# Antibody substitutions at the surface of ThiS

Target, the thiamine biosynthesis protein ThiS from Acidobacteriota: MQHATESTFRIVVNGESREVRAGETIAGLVRTLELDPGRLAIELDRRIVKRTAWAATALSEGARLEIVQFVGGG

Starting antibody Fv: VH: QITLKESGPTLVKPTQTLTLTCTVSGFSLTVAVIHWIRQPPGKALEWLGVIHVHGYTDYNAAFMSRLTITKDNSKNQVVLTMNNMDPVDTATYYCARFNVFIWAFVYWGQGTLVTVSS VL: DIQMTQSPSSLSASVGDRVTITCKASQDINGYLAWYQQKPGKAPKLLIYDASNLHTGVPDRFSGSGYGTDFTFTISSLQPEDIATYFCQQDKSYPWTFGQGTKLEIK

Here is the predicted structure of the unmutated complex.
Amino acid sequence: MQHATESTFRIVVNGESREVRAGETIAGLVRTLELDPGRLAIELDRRIVKRTAWAATALSEGARLEIVQFVGGG
Amino acid sequence: QITLKESGPTLVKPTQTLTLTCTVSGFSLTVAVIHWIRQPPGKALEWLGVIHVHGYTDYNAAFMSRLTITKDNSKNQVVLTMNNMDPVDTATYYCARFNVFIWAFVYWGQGTLVTVSS
Amino acid sequence: DIQMTQSPSSLSASVGDRVTITCKASQDINGYLAWYQQKPGKAPKLLIYDASNLHTGVPDRFSGSGYGTDFTFTISSLQPEDIATYFCQQDKSYPWTFGQGTKLEIK
Repeated sequence: MQHATESTFRIVVNGESREVRAGETIAGLVRTLELDPGRLAIELDRRIVKRTAWAATALSEGARLEIVQFVGGG
Repeated sequence: QITLKESGPTLVKPTQTLTLTCTVSGFSLTVAVIHWIRQPPGKALEWLGVIHVHGYTDYNAAFMSRLTITKDNSKNQVVLTMNNMDPVDTATYYCARFNVFIWAFVYWGQGTLVTVSS
Repeated sequence: DIQMTQSPSSLSASVGDRVTITCKASQDINGYLAWYQQKPGKAPKLLIYDASNLHTGVPDRFSGSGYGTDFTFTISSLQPEDIATYFCQQDKSYPWTFGQGTKLEIK
């Protein structure tokens, strides 16, 4: 008997396809990618999403994310 | 220094198309979210629409049928086009950069008054 | 659309007075509210973001509070340079909408 696997689906991040687990959020993805949330902005399906909403924003099959990193002094 | 400046005609006749250009400096449009907002004389500000970082637009449904926002990142320009102007469209038109970290409008252009009359 | 109802529409007060302006949203906007100051012939200037956070460089006599639908903006001790129109703006859902403004005059 094959062991059961968790549901996954595919999203696109900066043009690259990626598998994520069902229930994944923007915040979870940022953590998995090891990005500094204080220095980036994210568009989900072409619209900018407020950083404080990332934890509550679930991803769906075929979601398109564009992650924009800011560099420079601060 | 971050600046935005609206330019275009100040007088437009009814039924004509308005084209306004927002020229930006001190930042790259490739990482910016730009909005157009207008203010009729003595009245509340009205949000017109937004162009997101990668060029997707959202429009206020009240203007959606006659409003287009585009940008050219290499020219540092965001362009508002509004068809079929009417005297009720007389307003000061602003472009503004939305600060995505504090979630508010920090940088505004000086505004340009557009009068629509015969 | 979320309507922003601001009160009062105008007021007149003396230097040193405490001024309070309210803003009510027709739907829950959480804390997605900003307060702006606008002087005649000028673009709006951000004062308060996320309902209660003072923007950098804004004097601490300005403050904001509220969550959900009911919001308050306060000037603790009115100064002559505070003559302006003040308005709230919700940024929770499109179309983003603005209060009609409160015109503040000095006696």

The site on ThiS includes a basic loop, R46 to K50, with hydrophobic I48 in the middle. Nearby lie the acidic strand residues E43 and E66 and a nonpolar surface around V68 and F70.

Antibody residues carry H: for the heavy chain or L: for the light chain, numbered sequentially along each; target residues have no prefix. All structures and binding outcomes here are computed, not measured. Each round is compared with the working design, the best so far.

## Along the basic loop

Round 1. H:W103, in CDR-H3, rests against I48, V49 and K50. Does H:W103F enhance affinity, reduce it or leave it alone?

Prediction: It reduces affinity. The variant has no reliable pose, so contacts cannot explain the loss, though the smaller ring may cover the loop less well.

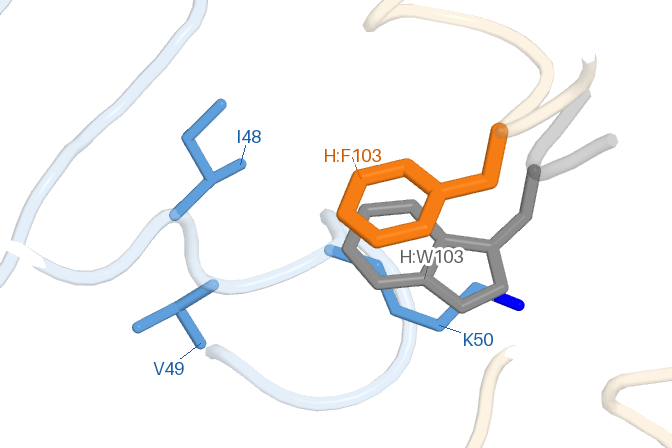
H:W103F beside I48, V49 and K50, with the old side chain gray, the new one orange and target residues blue. These views use one predicted model apiece and draw its polar contacts as dashes; the discussion ignores those that don't recur across predictions.

Round 2. H:Y56, in CDR-H2, lies against R46 and R47 and hydrogen-bonds to R47. Would the antibody bind better or worse after H:Y56P?

Prediction: Worse, apparently. The pose is again uncertain. Proline lacks tyrosine's aromatic ring and hydroxyl, and may also distort the backbone.

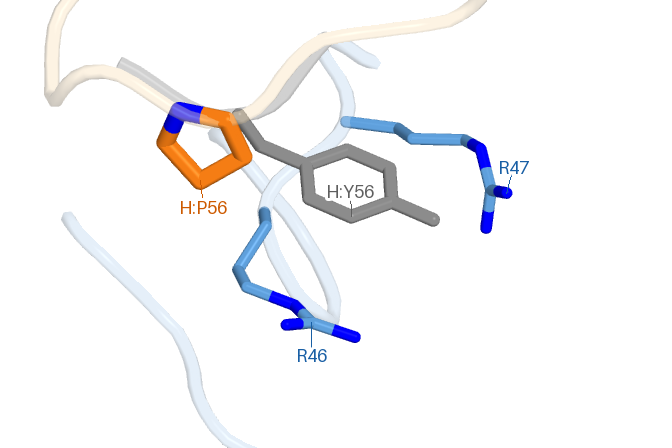
H:Y56P, overlaid on the earlier design's pose, beside R46 and R47.

Round 3. L:Y32, in CDR-L1, leans on K50. Is L:Y32D bad news for binding?

Prediction: No, it is good news. The aspartate forms a salt bridge with K50, suggesting that an opposite charge suits this lysine better than a ring does. L:Y32D joins the working design.

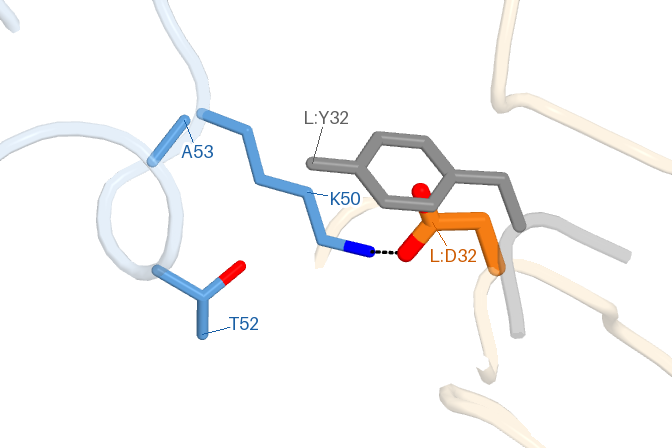
L:Y32D with K50, T52 and A53.

## The nonpolar surface

Round 4. H:F101, in CDR-H3, touches G38, R39, L40 and F70. Is it true that H:F101L binds more poorly than the working design?

Prediction: Yes, binding weakens. Leucine keeps F70 but trades the other contacts for G73 and G74. Meanwhile H:V31 loses V68 and F70, and H:H52 loses its hydrogen bond to the I48 backbone. The cost may come from this wider rearrangement.

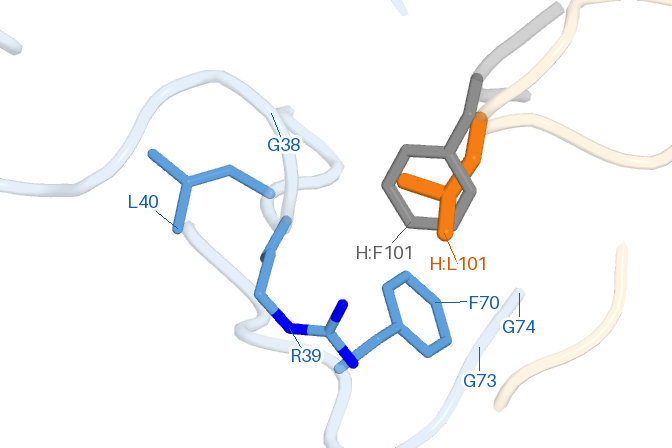
H:F101L among G38, R39, L40, F70, G73 and G74.

Round 5. H:V53, in CDR-H2, touches E43 and I48, and its backbone hydrogen-bonds to E43. Is H:V53I affinity-enhancing, affinity-reducing or neutral?

Prediction: Strongly enhancing. Isoleucine keeps the backbone bond and now packs against V68 in place of E43 and I48. Its extra carbon probably helps it reach that nonpolar surface. H:V53I is carried forward alongside L:Y32D.

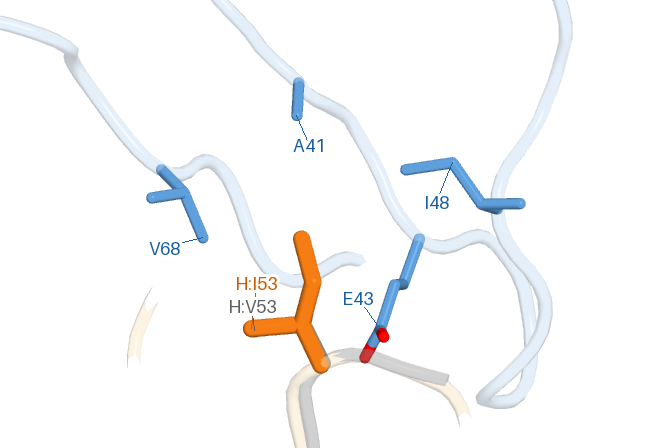
H:V53I with A41, E43, I48 and V68.

## Where CDR-H3 meets the target

Round 6. In the updated working design, H:W103 still covers I48, V49 and K50. Would binding be better or worse with H:W103F here?

Prediction: Far worse. Phenylalanine touches the same residues and H:V100 gains A41, but the hydrogen bonds from H:H52 to I48 and H:Y56 to R47 disappear. Tryptophan's larger ring may provide a fit that merely reaching the same neighbours cannot reproduce.

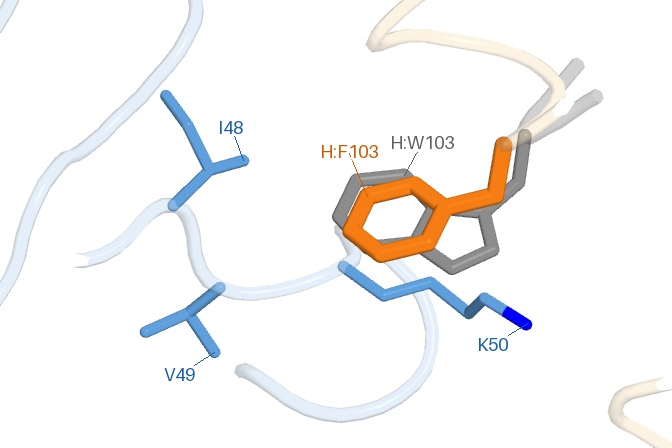
H:W103F against I48, V49 and K50.

Round 7. H:W103T puts a small polar residue in place of the ring spanning I48, V49 and K50. Is that bad news for binding?

Prediction: Yes, very bad news. Threonine reaches only K50, although H:V100 again gains A41. Uncovering hydrophobic I48 and V49 is the likely cost.

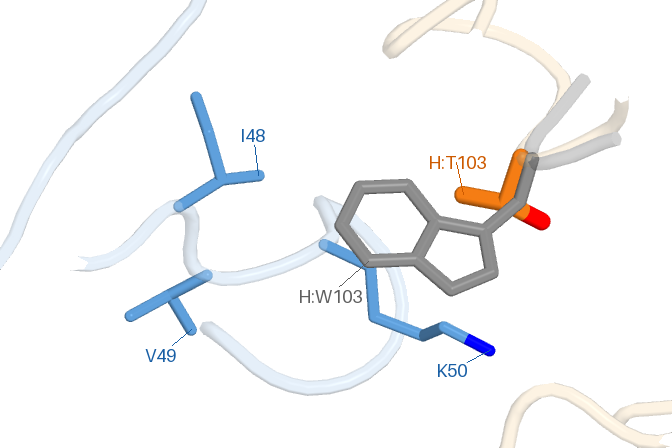
H:W103T beside I48, V49 and K50.

Round 8. H:F101 now contacts R39 and F70. A colleague expects H:F101I to weaken binding. Does it?

Prediction: No, binding is comparable. Isoleucine loses R39 but keeps F70, which H:V100 now also touches. Aliphatic contact with F70 seems sufficient in this setting. The working design retains phenylalanine.

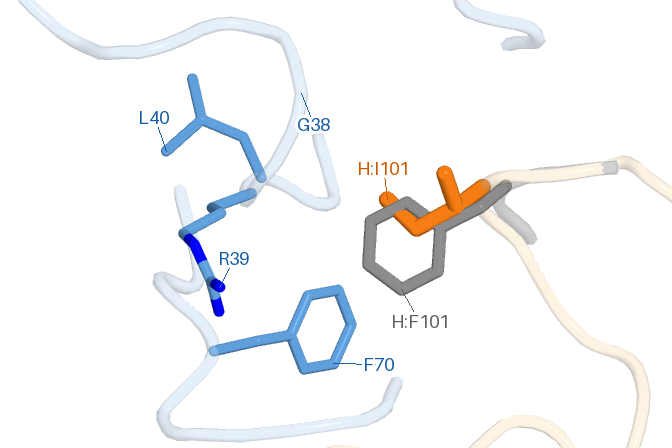
H:F101I with G38, R39, L40 and F70.

## Around R47

Round 9. H:H52, in CDR-H2, sits against R47 and hydrogen-bonds to the I48 backbone. Does H:H52S raise, lower or preserve affinity?

Prediction: It lowers affinity sharply. Serine bonds to E43 instead, while H:Y56 loses its hold on R47 and H:V31 loses V68. Histidine probably both secures the target loop and supports the nearby tyrosine.

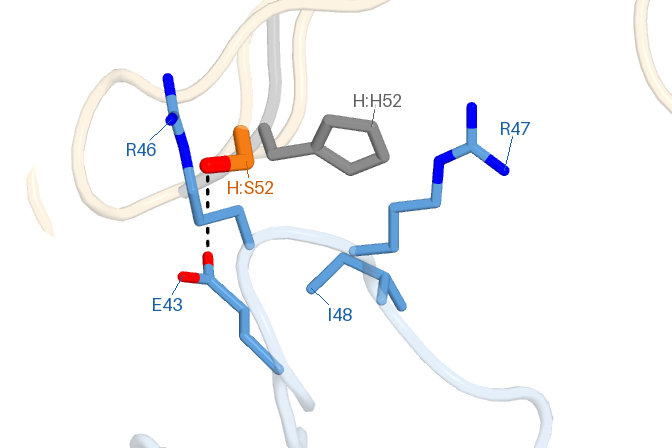
H:H52S among E43, R46, R47 and I48.

Round 10. H:Y56 contacts R46 and R47, with a hydrogen bond to the latter. Would H:Y56W bind better or worse?

Prediction: Much worse. Tryptophan keeps only R46, and H:H52 loses its bond to I48. New contacts from H:I53 to I48 and L:Y94 to R47 do not compensate. An aromatic ring alone appears insufficient without tyrosine's hydroxyl.

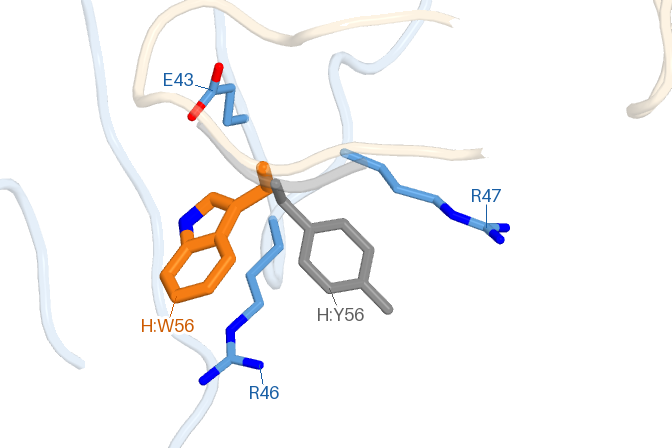
H:Y56W with E43, R46 and R47.

Round 11. H:D58, in CDR-H2, lies against R47 and forms a salt bridge with it. Does H:D58S spell trouble for binding?

Prediction: Yes, serious trouble. Serine makes no lasting target contact, H:Y56 lets go of R47, and H:V31 loses V68. The negative charge likely holds the arginine where the tyrosine can engage it.

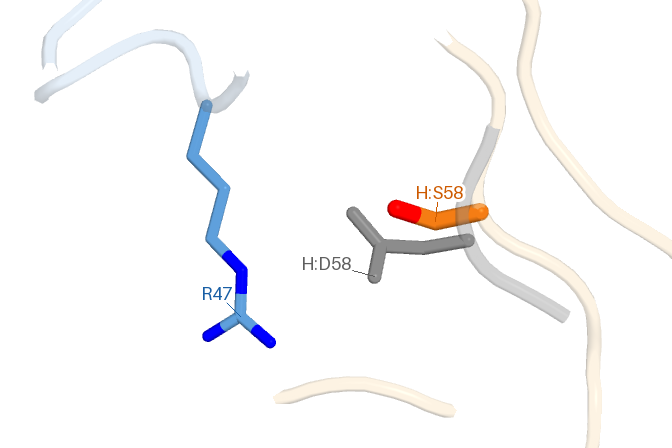
H:D58S beside R47.

## F70 and the arginine pair

Round 12. H:F101 touches R39 and F70, and the working design has acquired H:V53I since round 4. Does H:F101L bind more poorly in this background?

Prediction: No, about equally well. Leucine keeps both contacts and adds a hydrogen bond from its backbone to R51, while H:V100 gains F70. The earlier losses elsewhere do not recur, perhaps because H:I53 steadies the interface. The substitution is not adopted.

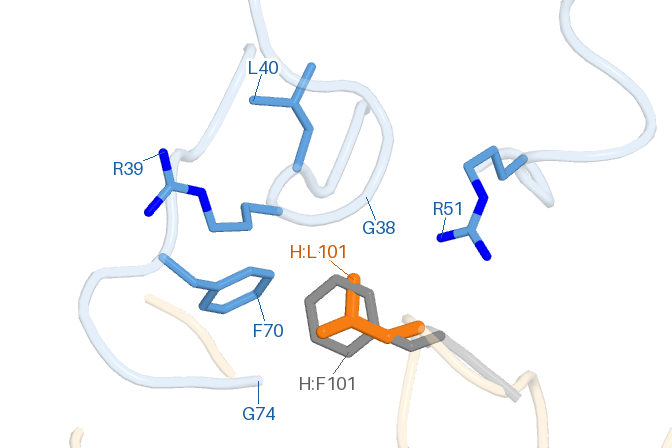
H:F101L among G38, R39, L40, R51, F70 and G74.

Round 13. H:Y56N replaces the ring that touches R46 and bonds to R47 with a short amide. Is it affinity-enhancing, affinity-reducing or neutral?

Prediction: Strongly reducing. Asparagine contacts only R46. It can form hydrogen bonds but is presumably too short to make tyrosine's bond to R47.

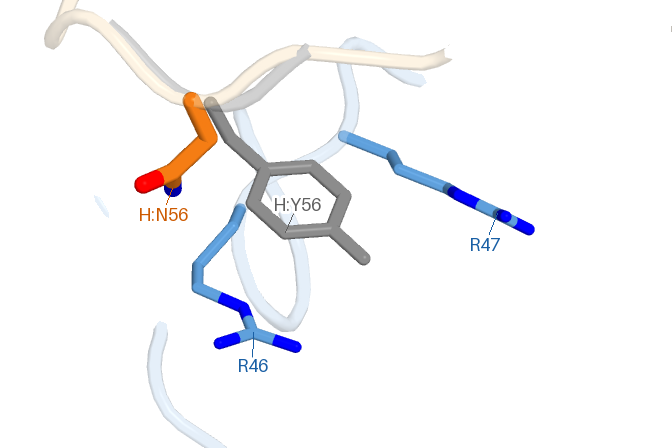
H:Y56N beside R46 and R47.

Round 14. H:V31, in CDR-H1, meets V68 and F70. Would binding be better or worse after H:V31I?

Prediction: Neither; it should be similar. Isoleucine meets the same residues, so its extra carbon seems to add little. Valine stays.

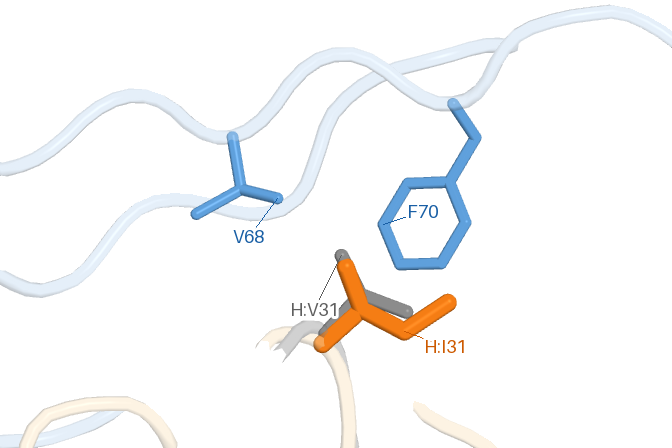
H:V31I against V68 and F70.

## The acidic patch

Round 15. H:H54, in CDR-H2, touches E43 and E66, bonding to E43 through both backbone and side chain. Is H:H54R bad news for binding?

Prediction: Yes, it is. Arginine keeps the packing and backbone bond and gains a salt bridge to E66, but loses the side-chain bond to E43. The compact histidine's hydrogen bond may be worth more than a flexible charge pair.

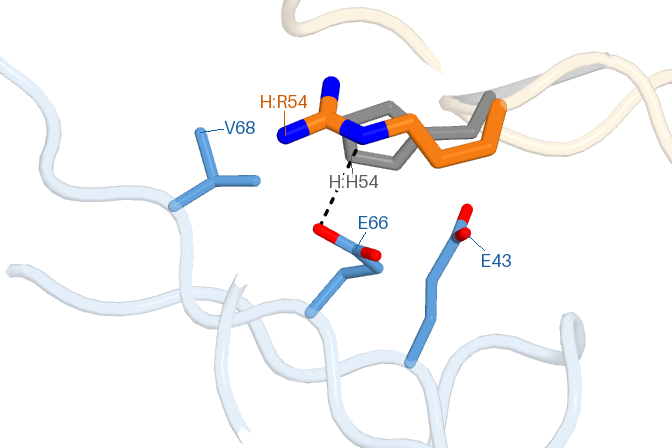
H:H54R with E43, E66 and V68.

## Within CDR-H3

Round 16. H:W103 lies across I48, V49 and K50. A colleague thinks H:W103P binds more poorly than the working design. Do you agree?

Prediction: Yes, binding is weaker. Proline touches K50 and T52, the backbones of H:V100 and H:F101 bond to R51, and H:I53 shifts from V68 to I48. The new bonds may partly offset the missing ring, since the loss is smaller than in rounds 6 and 7.

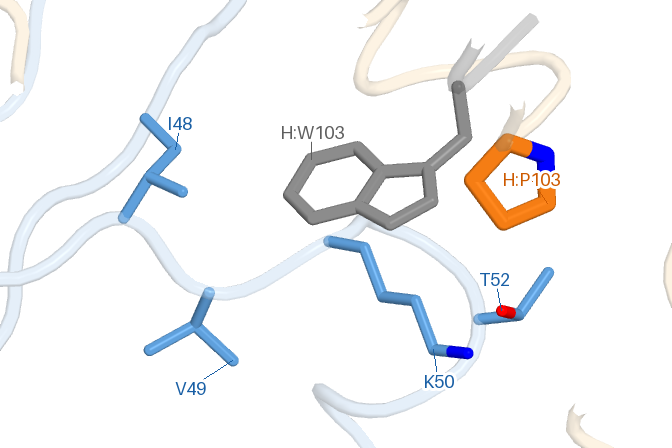
H:W103P beside I48, V49, K50 and T52.

Round 17. H:F98, in CDR-H3, has no persistent contact with the target. Does H:F98L enhance affinity, reduce it or leave it unchanged?

Prediction: It enhances affinity. Leucine makes no persistent contact either, but H:V100 gains A41 and F70. The smaller side chain may let the loop settle closer to ThiS. H:F98L is kept.

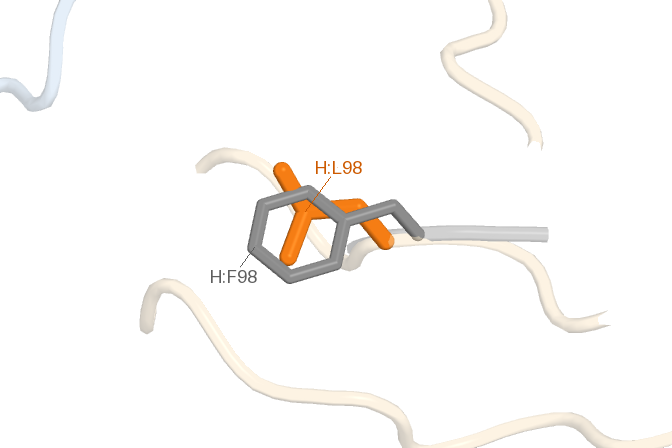
H:F98L, with no target residue near enough to be drawn.

## The whole interface

The best design is L:Y32D + H:V53I + H:F98L, predicted to bind far better than the start, with a confidently modelled interface.

Its sequence: VH: QITLKESGPTLVKPTQTLTLTCTVSGFSLTVAVIHWIRQPPGKALEWLGVIHIHGYTDYNAAFMSRLTITKDNSKNQVVLTMNNMDPVDTATYYCARLNVFIWAFVYWGQGTLVTVSS VL: DIQMTQSPSSLSASVGDRVTITCKASQDINGDLAWYQQKPGKAPKLLIYDASNLHTGVPDRFSGSGYGTDFTFTISSLQPEDIATYFCQQDKSYPWTFGQGTKLEIK

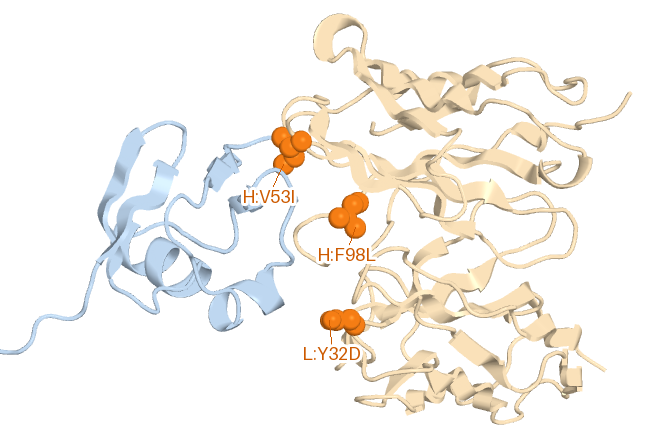
The whole complex, with ThiS pale blue, the antibody pale orange and side chains that differ from the start as orange spheres.

Along the basic loop, the predictions favor acidic partners: H:D58 for R47, and L:D32, L:D50 and L:D91 around K50. They also favor well-placed hydrogen bonds, from H:Y56 to R47, H:H52 to the I48 backbone and H:H54 to E43.

For packing, they favor tryptophan at H:103 across I48 to K50, isoleucine at H:53 reaching V68, and leucine at H:98, which seems to help H:V100 indirectly. H:31 accepts valine or isoleucine. With H:I53 present, H:101 accepts phenylalanine, isoleucine or leucine against F70.

The predictions argue against shrinking H:W103, removing the charge of H:D58, or replacing H:H52, H:H54 or H:Y56, even when the replacement offers a new contact elsewhere.